# Editing a nanobody against an archaeal winged helix-turn-helix regulator

The target is a winged helix-turn-helix transcriptional regulator from a Candidatus Woesearchaeota archaeon, possibly one domain of it.

Target sequence: MIHEIFTKKNIEILMFLSKESVHIRDIADILHISPGKVHSAVQLFKKYKLVTERKKKNLKIIELNNNSLLWKKIKQLLEMEVKK

Starting nanobody, numbered sequentially like the target: QVQLVESGGGLVQAGGSLRLSCAVSGRTLRIGGMGWFRQAPGKEREFVATIDVYLDKTLYADSVKGRFTISRDTAKNMVFLQMNSLKIEDTALYYCAVAYLDVSKDYTRPENYDYWGQGTQVTVSS

In silico complex, binder last:
């Protein structure tokens, strides 16, 4: 379900991926999130076409699709919370 | 480790302009907030301006809005503060700071910043 995207960790992964293309293991190390949770998040994001996965030299590279309409709407919602 | 070095401070007449620079080096991959703060003698450190890196959004203190502009050069890991129409009350030690990505952080608060520069003095004379 789409609401599962809206956890703190899932949103932080998406925000990080909006600026960085990295190996899935690097996501876990950089953001201090368990590899199992990162794997589950990435599968969820792939379901909603927020990210793509490429394999290069036995490594999985995860890229966020910054042109995704869903990501653009998520970003707009996050921007509303920054205003004070 | 992240290191921050400010430059560009100095003495300037009221109505004048200065541009502050902050060179950011070290492990920068998960920096989510980049900001400028200032402290006048006998006062608490106060928020001036910040960039939310992943939302590409800037915020300003009301006292500087319209006069100051925060910007960055991502390729060079530089943060800038363009200060125009300077007033005597802008006199302070100016610090740059960076915070790790955390969606629960309010990047206008100095306690949410993880690394700080040593500061650069800005003195505005009449």
């Amino acid at each position: 379900m789409i609401h599962e995207i809206f956890t703190k960790k899932n949103i932080e992964i998406l925000m990080f991926l909006s600026k960085e293309s990295v190996h899935i293991r690097d996501i876990a190390d950089i953001l201090h999130i368990s590899p199992g949770k990162v794997h589950s998040a990435v599968q969820l994001f792939k379901k909603y076409k927020l990210v793509t996965e490429r394999k290069k030299k036995n490594l999985k590279i995860i890229e966020l699709n910054n042109n995704s309409l869903l990501w653009k709407k998520i970003k707009q919602l996050l921007e509303m919370e920054v205003k004070k | 480790q992240v290191q921050l070095v400010e430059s560009g401070g100095g003495l300037v007449q009221a109505g004048g302009s200065l541009r502050l620079s902050c060179a950011v080096s070290g492990r920068t991959l998960r920096i989510g907030g980049m900001g400028w703060f200032r402290q006048a003698p006998g006062k608490e450190r106060e928020f001036v301006a910040t960039i939310d890196v992943y939302l590409d959004k800037t915020l300003y203190a009301d006292s500087v809005k319209g006069r100051f502009t925060i910007s960055r050069d991502t390729a060079k890991n530089m943060v800038f503060l363009q200060m125009n129409s300077l007033k005597i009350e802008d006199t302070a030690l100016y610090y740059c700071a960076v915070a790790y990505l955390d969606v629960s952080k309010d990047y206008t608060r100095p306690e949410n910043y993880d690394y700080w520069g040593q500061g650069t003095q800005v003195t505005v004379s009449s």

All structures and binding changes here are a model's predictions, not experimental observations.

1. What does L101G do in the nanobody's CDR3? It is predicted to diminish binding greatly compared with the starting design, our first reference. L101 rests against the target's helical residues E12 and M15, whereas the glycine variant cannot be placed reliably on the target. Losing the side chain probably removes a hydrophobic support and loosens the loop.

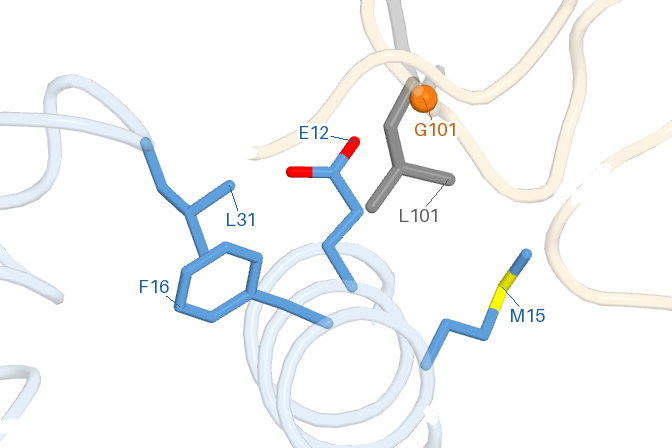
L101G beside target E12, M15, F16 and L31, with the old side chain gray, the new one orange and target residues blue. The close-ups each come from a single predicted structure, whose polar contacts are dashed; the text goes by what most predictions agree on, which may be fewer bonds.

2. How does L29E+D52T, spanning CDR1 and CDR2, fare? It scores below the reference, with no dependable binding pose. Originally, L29 only grazes target F16, E20 and I30, and D52 grazes M15. A glutamate might be unwelcome near the target's acidic E20, but either edit could be responsible.

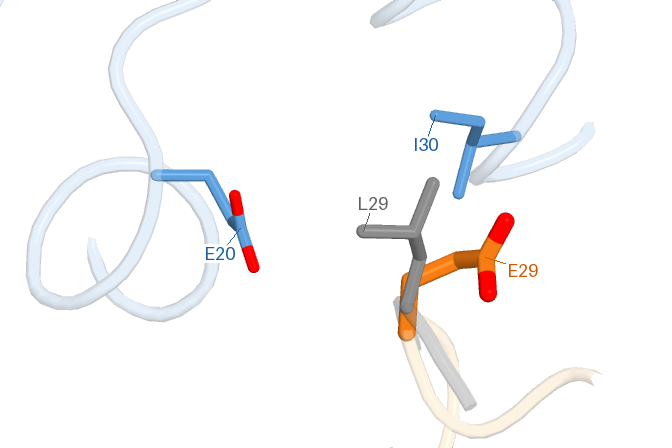
L29E with target E20 and I30.

3. What comes of reversing a CDR3 charge with D106K? The variant is a far better predicted binder and becomes the reference. The aspartate brushes target K84, and the lysine brushes K83 and K84. Elsewhere, binder D56 loses its salt bridge to target K75, and binder K57 its hydrogen bond to the backbone of E79. These contacts do not explain the gain, especially with a new positive charge near lysines.

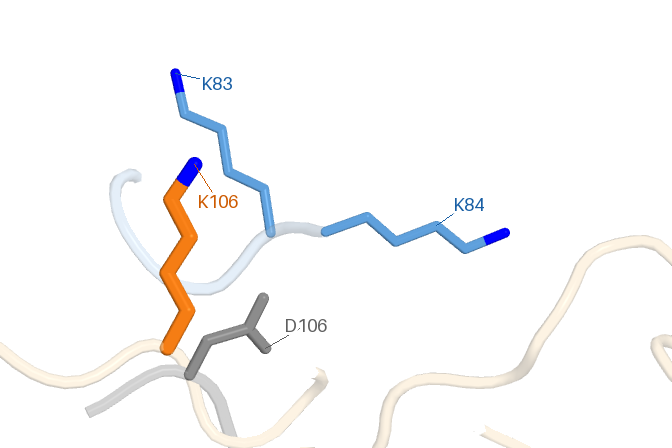
D106K with target K83 and K84.

4. How does S104I in CDR3 compare? It is disfavored by the calculation, so serine stays. Both side chains lie against target K8, and the variant adds packing of binder D52 on target V82 and binder V103 on I11. The contacts offer no clear cause, though a small polar residue may suit the space beside this lysine better.

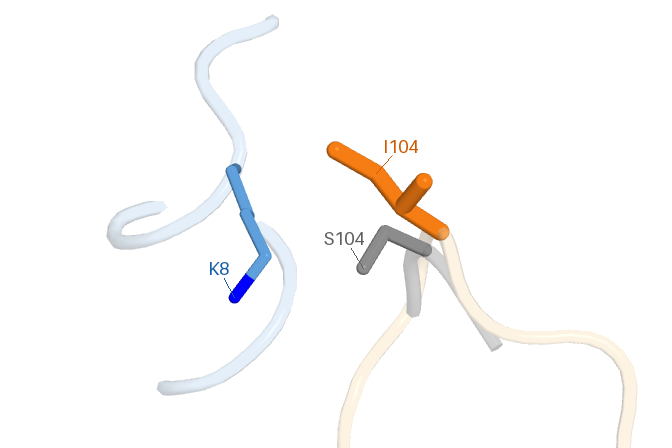
S104I with target K8.

5. What happens with Y54F+L59V in CDR2? The pair is expected to reduce affinity and is set aside. Phenylalanine keeps the tyrosine's contacts with target M15, F16 and K19 but lacks its hydroxyl. L59 packs against target V82 and K83, while the shorter valine only skims V82. The cost cannot be assigned to either edit alone.

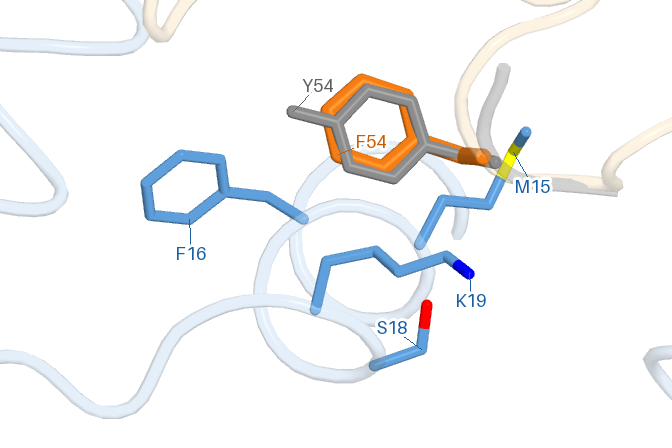
Y54F with target M15, F16, S18 and K19.

6. And V103N, in CDR3? This variant scores far below the reference. V103 nestles among target K8, E12 and M15, and its backbone forms a hydrogen bond with E12. With asparagine, the model finds no convincing pose. A polar amide seems ill suited to a site formed by methionine and the hydrocarbon stems of charged residues.

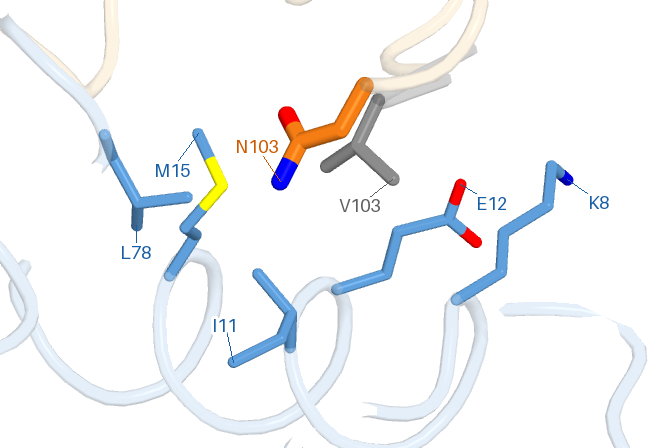
V103N laid onto the earlier design's pose, with target K8, I11, E12, M15 and L78.

7. What is the effect of R30G+V103I, in CDR1 and CDR3? It is predicted to boost binding, and both edits enter the reference. R30 leans on target I30, while glycine only lightly meets F16 and I30. Isoleucine retains the valine's packing and backbone hydrogen bond and also reaches target I11. Binder D56 regains its salt bridge to K75. Fuller hydrophobic packing at 103 is a plausible reason, but neither edit is tested alone.

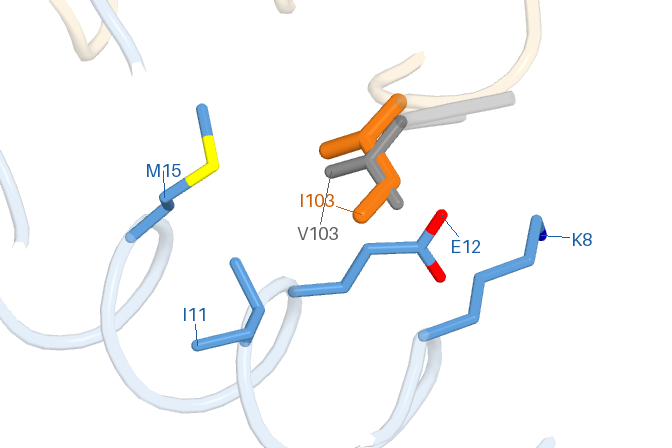
V103I with target K8, I11, E12 and M15.

8. How does CDR1 respond to L29Y? The variant is a poorer predicted binder, so leucine remains. L29 now sits against target F16, E20 and I30, and tyrosine keeps only E20 and I30. Binder L59 gains contact with target K83, but the salt bridge from D56 to K75 breaks. The rigid ring may fit this spot less well than leucine.

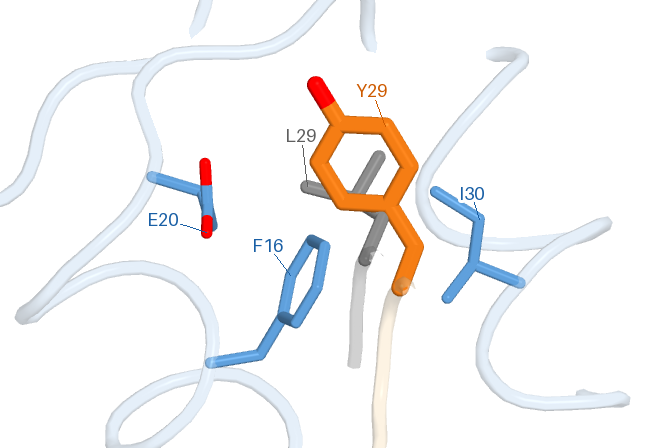
L29Y with target F16, E20 and I30.

9. What does L59E bring to CDR2? It scores about level with the reference, which stays as it is. Leucine touches target V82, whereas glutamate makes no lasting contact, even with the target's terminal lysines nearby. The contact with V82 from this position appears dispensable.

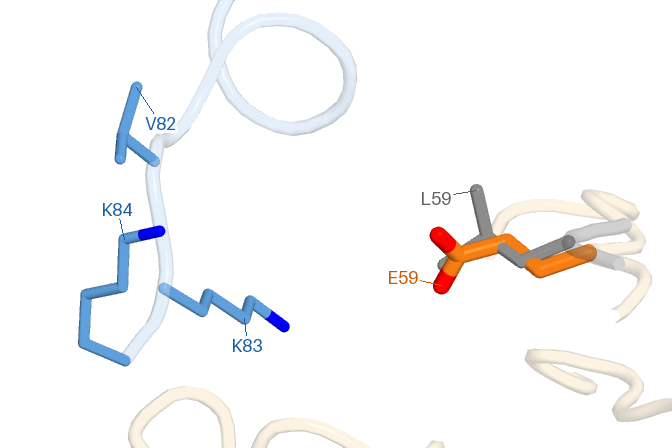
L59E with target V82, K83 and K84.

10. How does S104I behave now that its neighbor is I103? It is again expected to reduce affinity and is not kept. Serine only brushes target K8 here, and isoleucine packs against it. Closer contact evidently is not enough, and the branched side chain may constrain CDR3 unhelpfully.

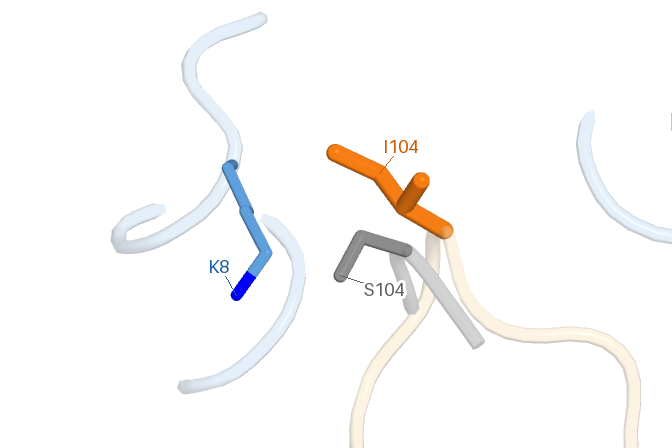
S104I with target K8.

11. What follows from L55W in CDR2? The calculation disfavors it. L55 lies on target M15, L78 and E79, and tryptophan extends that reach to K75 and V82. However, binder L29 loses target F16, D56 loses its salt bridge to K75, and K57 leaves E79. The large ring may displace the surrounding loops, so leucine is retained.

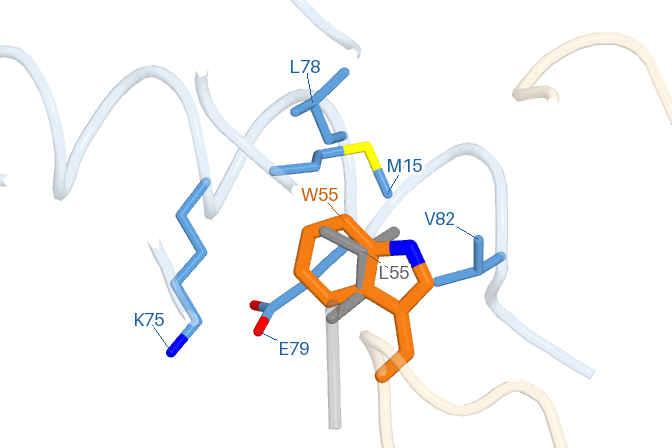
L55W with target M15, K75, L78, E79 and V82.

12. How about L59I in CDR2? Predicted binding is essentially unchanged, and the reference stands. Isoleucine gives up the leucine's steady contact with target V82. Meanwhile, binder S104 settles against target K8, and binder R72 is no longer close to the like-charged K19. These shifts are either minor or cancel out.

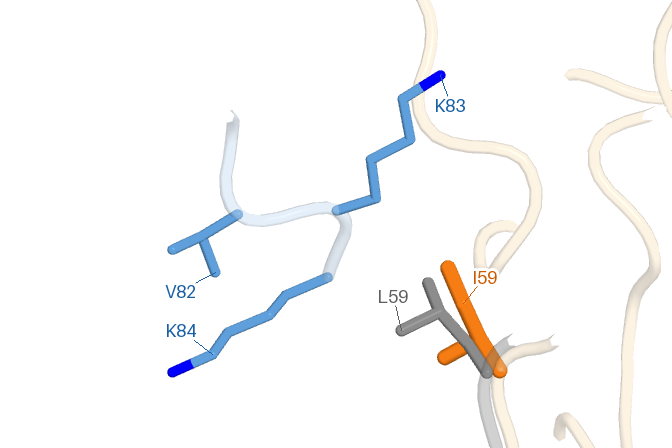
L59I with target V82, K83 and K84.

13. Where does L55F, also in CDR2, land? It scores below the reference and is dropped. Phenylalanine keeps the leucine's contacts with target M15, L78 and E79 and adds V82, but binder L29, D56 and K57 lose the same contacts as with tryptophan. Both results suggest that this site accommodates leucine better than an aromatic ring.

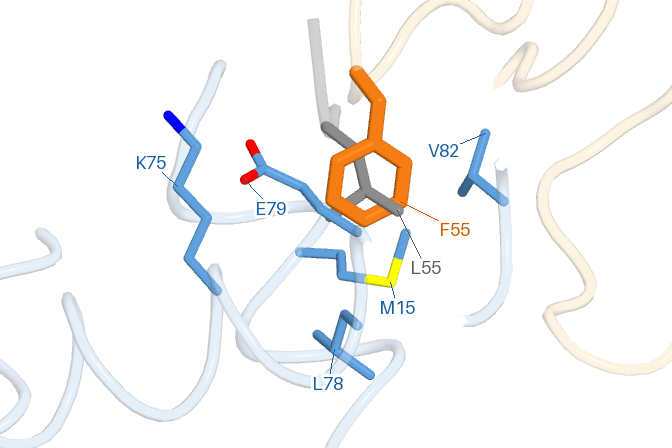
L55F with target M15, K75, L78, E79 and V82.

14. What does Y54F+D102S do across CDR2 and CDR3? It gives a poorer predicted binder, and neither edit is kept. F54 again preserves contact with target M15, F16 and K19. D102 forms a salt bridge with target K8 while sitting near the like-charged E12, and serine hardly reaches either. Binder R27 gains a salt bridge to target D29 and S104 packs on K8, while D56 loses K75. The missing bridge to K8 may matter, but so may the missing tyrosine hydroxyl.

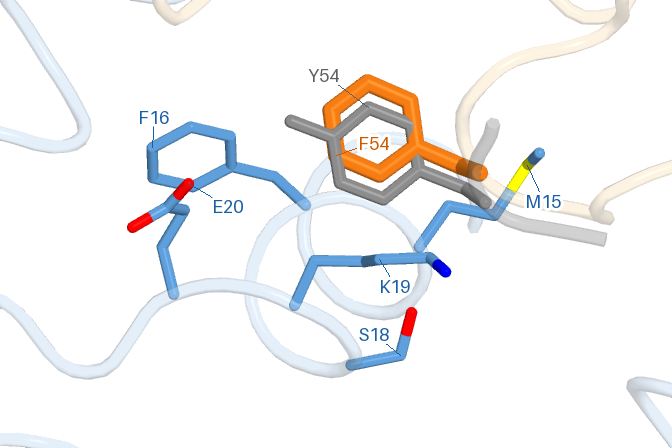
Y54F with target M15, F16, S18, K19 and E20.

15. What difference does L59F make in CDR2? The calculation rates it about the same as the reference, so L59 stays. The ring rests on target V82 as leucine does, and binder V53 picks up contact with target K19. Since acidic, branched and aromatic replacements score alike, position 59 looks peripheral.

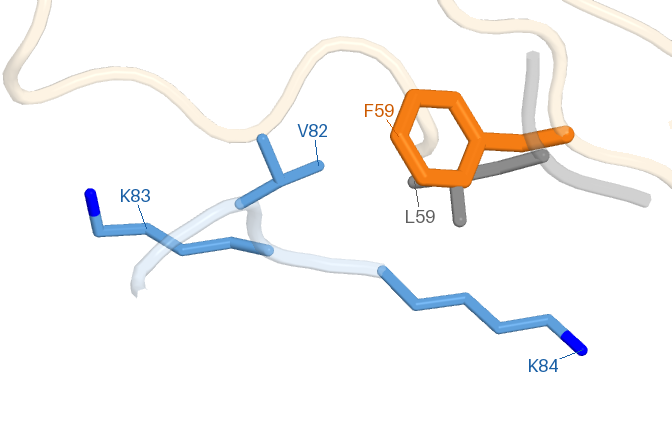
L59F with target V82, K83 and K84.

16. How is L101F received in CDR3? It is predicted to diminish binding sharply and is discarded. Phenylalanine meets target E12 and M15 just as leucine does, but binder L55 loses target E79 and L59 loses V82. The ring may shift the nanobody enough to disturb CDR2. Taken with the glycine result, this suggests a narrow size requirement.

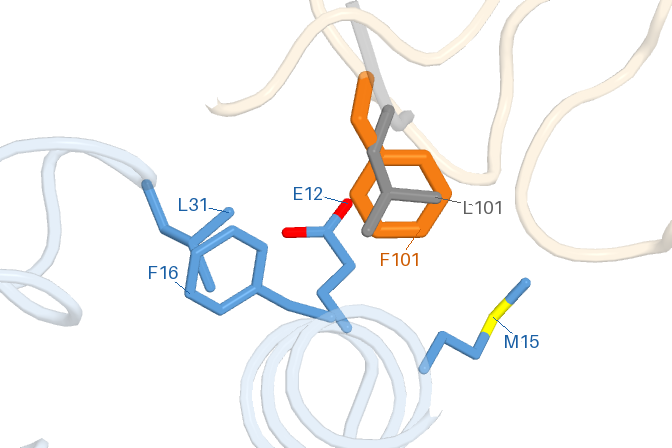
L101F with target E12, M15, F16 and L31.

17. What is the result of K57V in CDR2? It is expected to enhance affinity and joins the reference. Lysine packs against target E79, whereas valine contacts E79, V82 and K83. Binder L55 also reaches V82, S104 meets K8, and R72 no longer sits close to K19. A compact hydrophobic residue probably seats better on this helix, and less positive charge may help beside K83. Binder L29 loses F16 and D56 loses K75, so those contacts appear expendable.

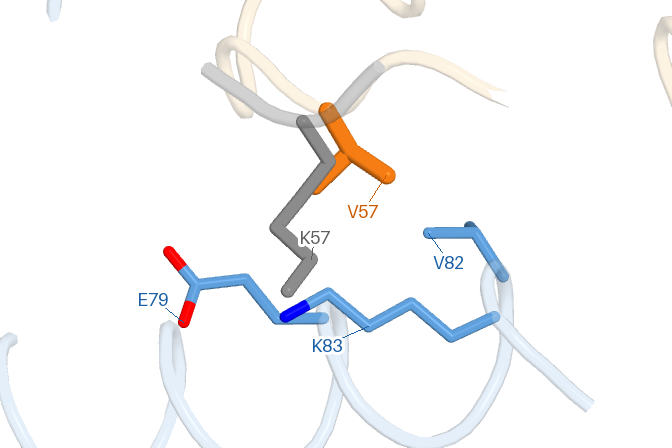
K57V with target E79, V82 and K83.

18. What happens when CDR3 takes D102I? The variant is strongly disfavored by the calculation, and aspartate stays. Its salt bridge with target K8 gives way to glancing contact with K8 and E12. Binder S104 also loses K8, although L29 and L101 gain target F16. The charge pair seems to be worth more than any relief from repulsion by E12.

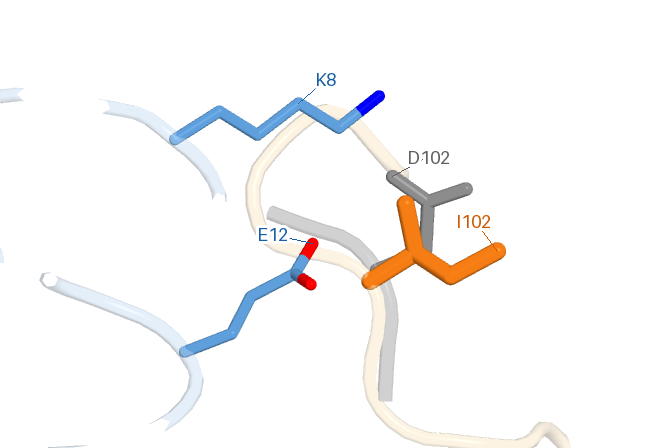
D102I with target K8 and E12.

The best design carries R30G+K57V+V103I+D106K. It is a far better predicted binder than the start, with a confidently modelled interface.

Final sequence: QVQLVESGGGLVQAGGSLRLSCAVSGRTLGIGGMGWFRQAPGKEREFVATIDVYLDVTLYADSVKGRFTISRDTAKNMVFLQMNSLKIEDTALYYCAVAYLDISKKYTRPENYDYWGQGTQVTVSS

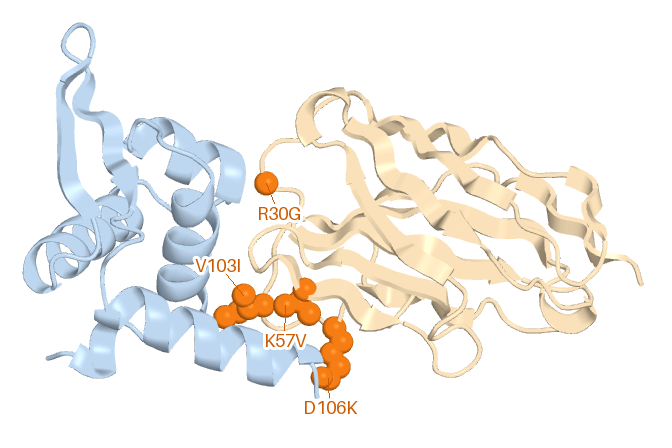
The final complex, with the target pale blue, the binder pale orange and side chains that differ from the start as orange spheres.

What does this target want from a binder? The predictions favor well-fitted aliphatic side chains on two helical stretches, target K8 to K19 and K75 to K83. In CDR3, that means leucine at 101 against E12 and M15, and valine or isoleucine at 103 against K8, E12 and M15, with isoleucine also reaching I11. In CDR2, it means leucine at 55, bridging M15 and L78, and valine at 57 along E79, V82 and K83.

Around these, the model favors the binder's D102 pairing with target K8, and a small serine at 104. The final design also keeps binder D56 paired with target K19, L29 on E20 and I30, and Y54 across M15, F16 and K19, although the value of that tyrosine's hydroxyl is never isolated. Lysine at 106 brings a large predicted gain that its contacts leave unexplained, while position 59 tolerates varied chemistry.

The calculations argue against the aromatic replacements tried at binder positions 29, 55 and 101, glycine at 101, asparagine at 103, and isoleucine at 102 or 104. On this surface, touching more target residues does not by itself improve predicted binding.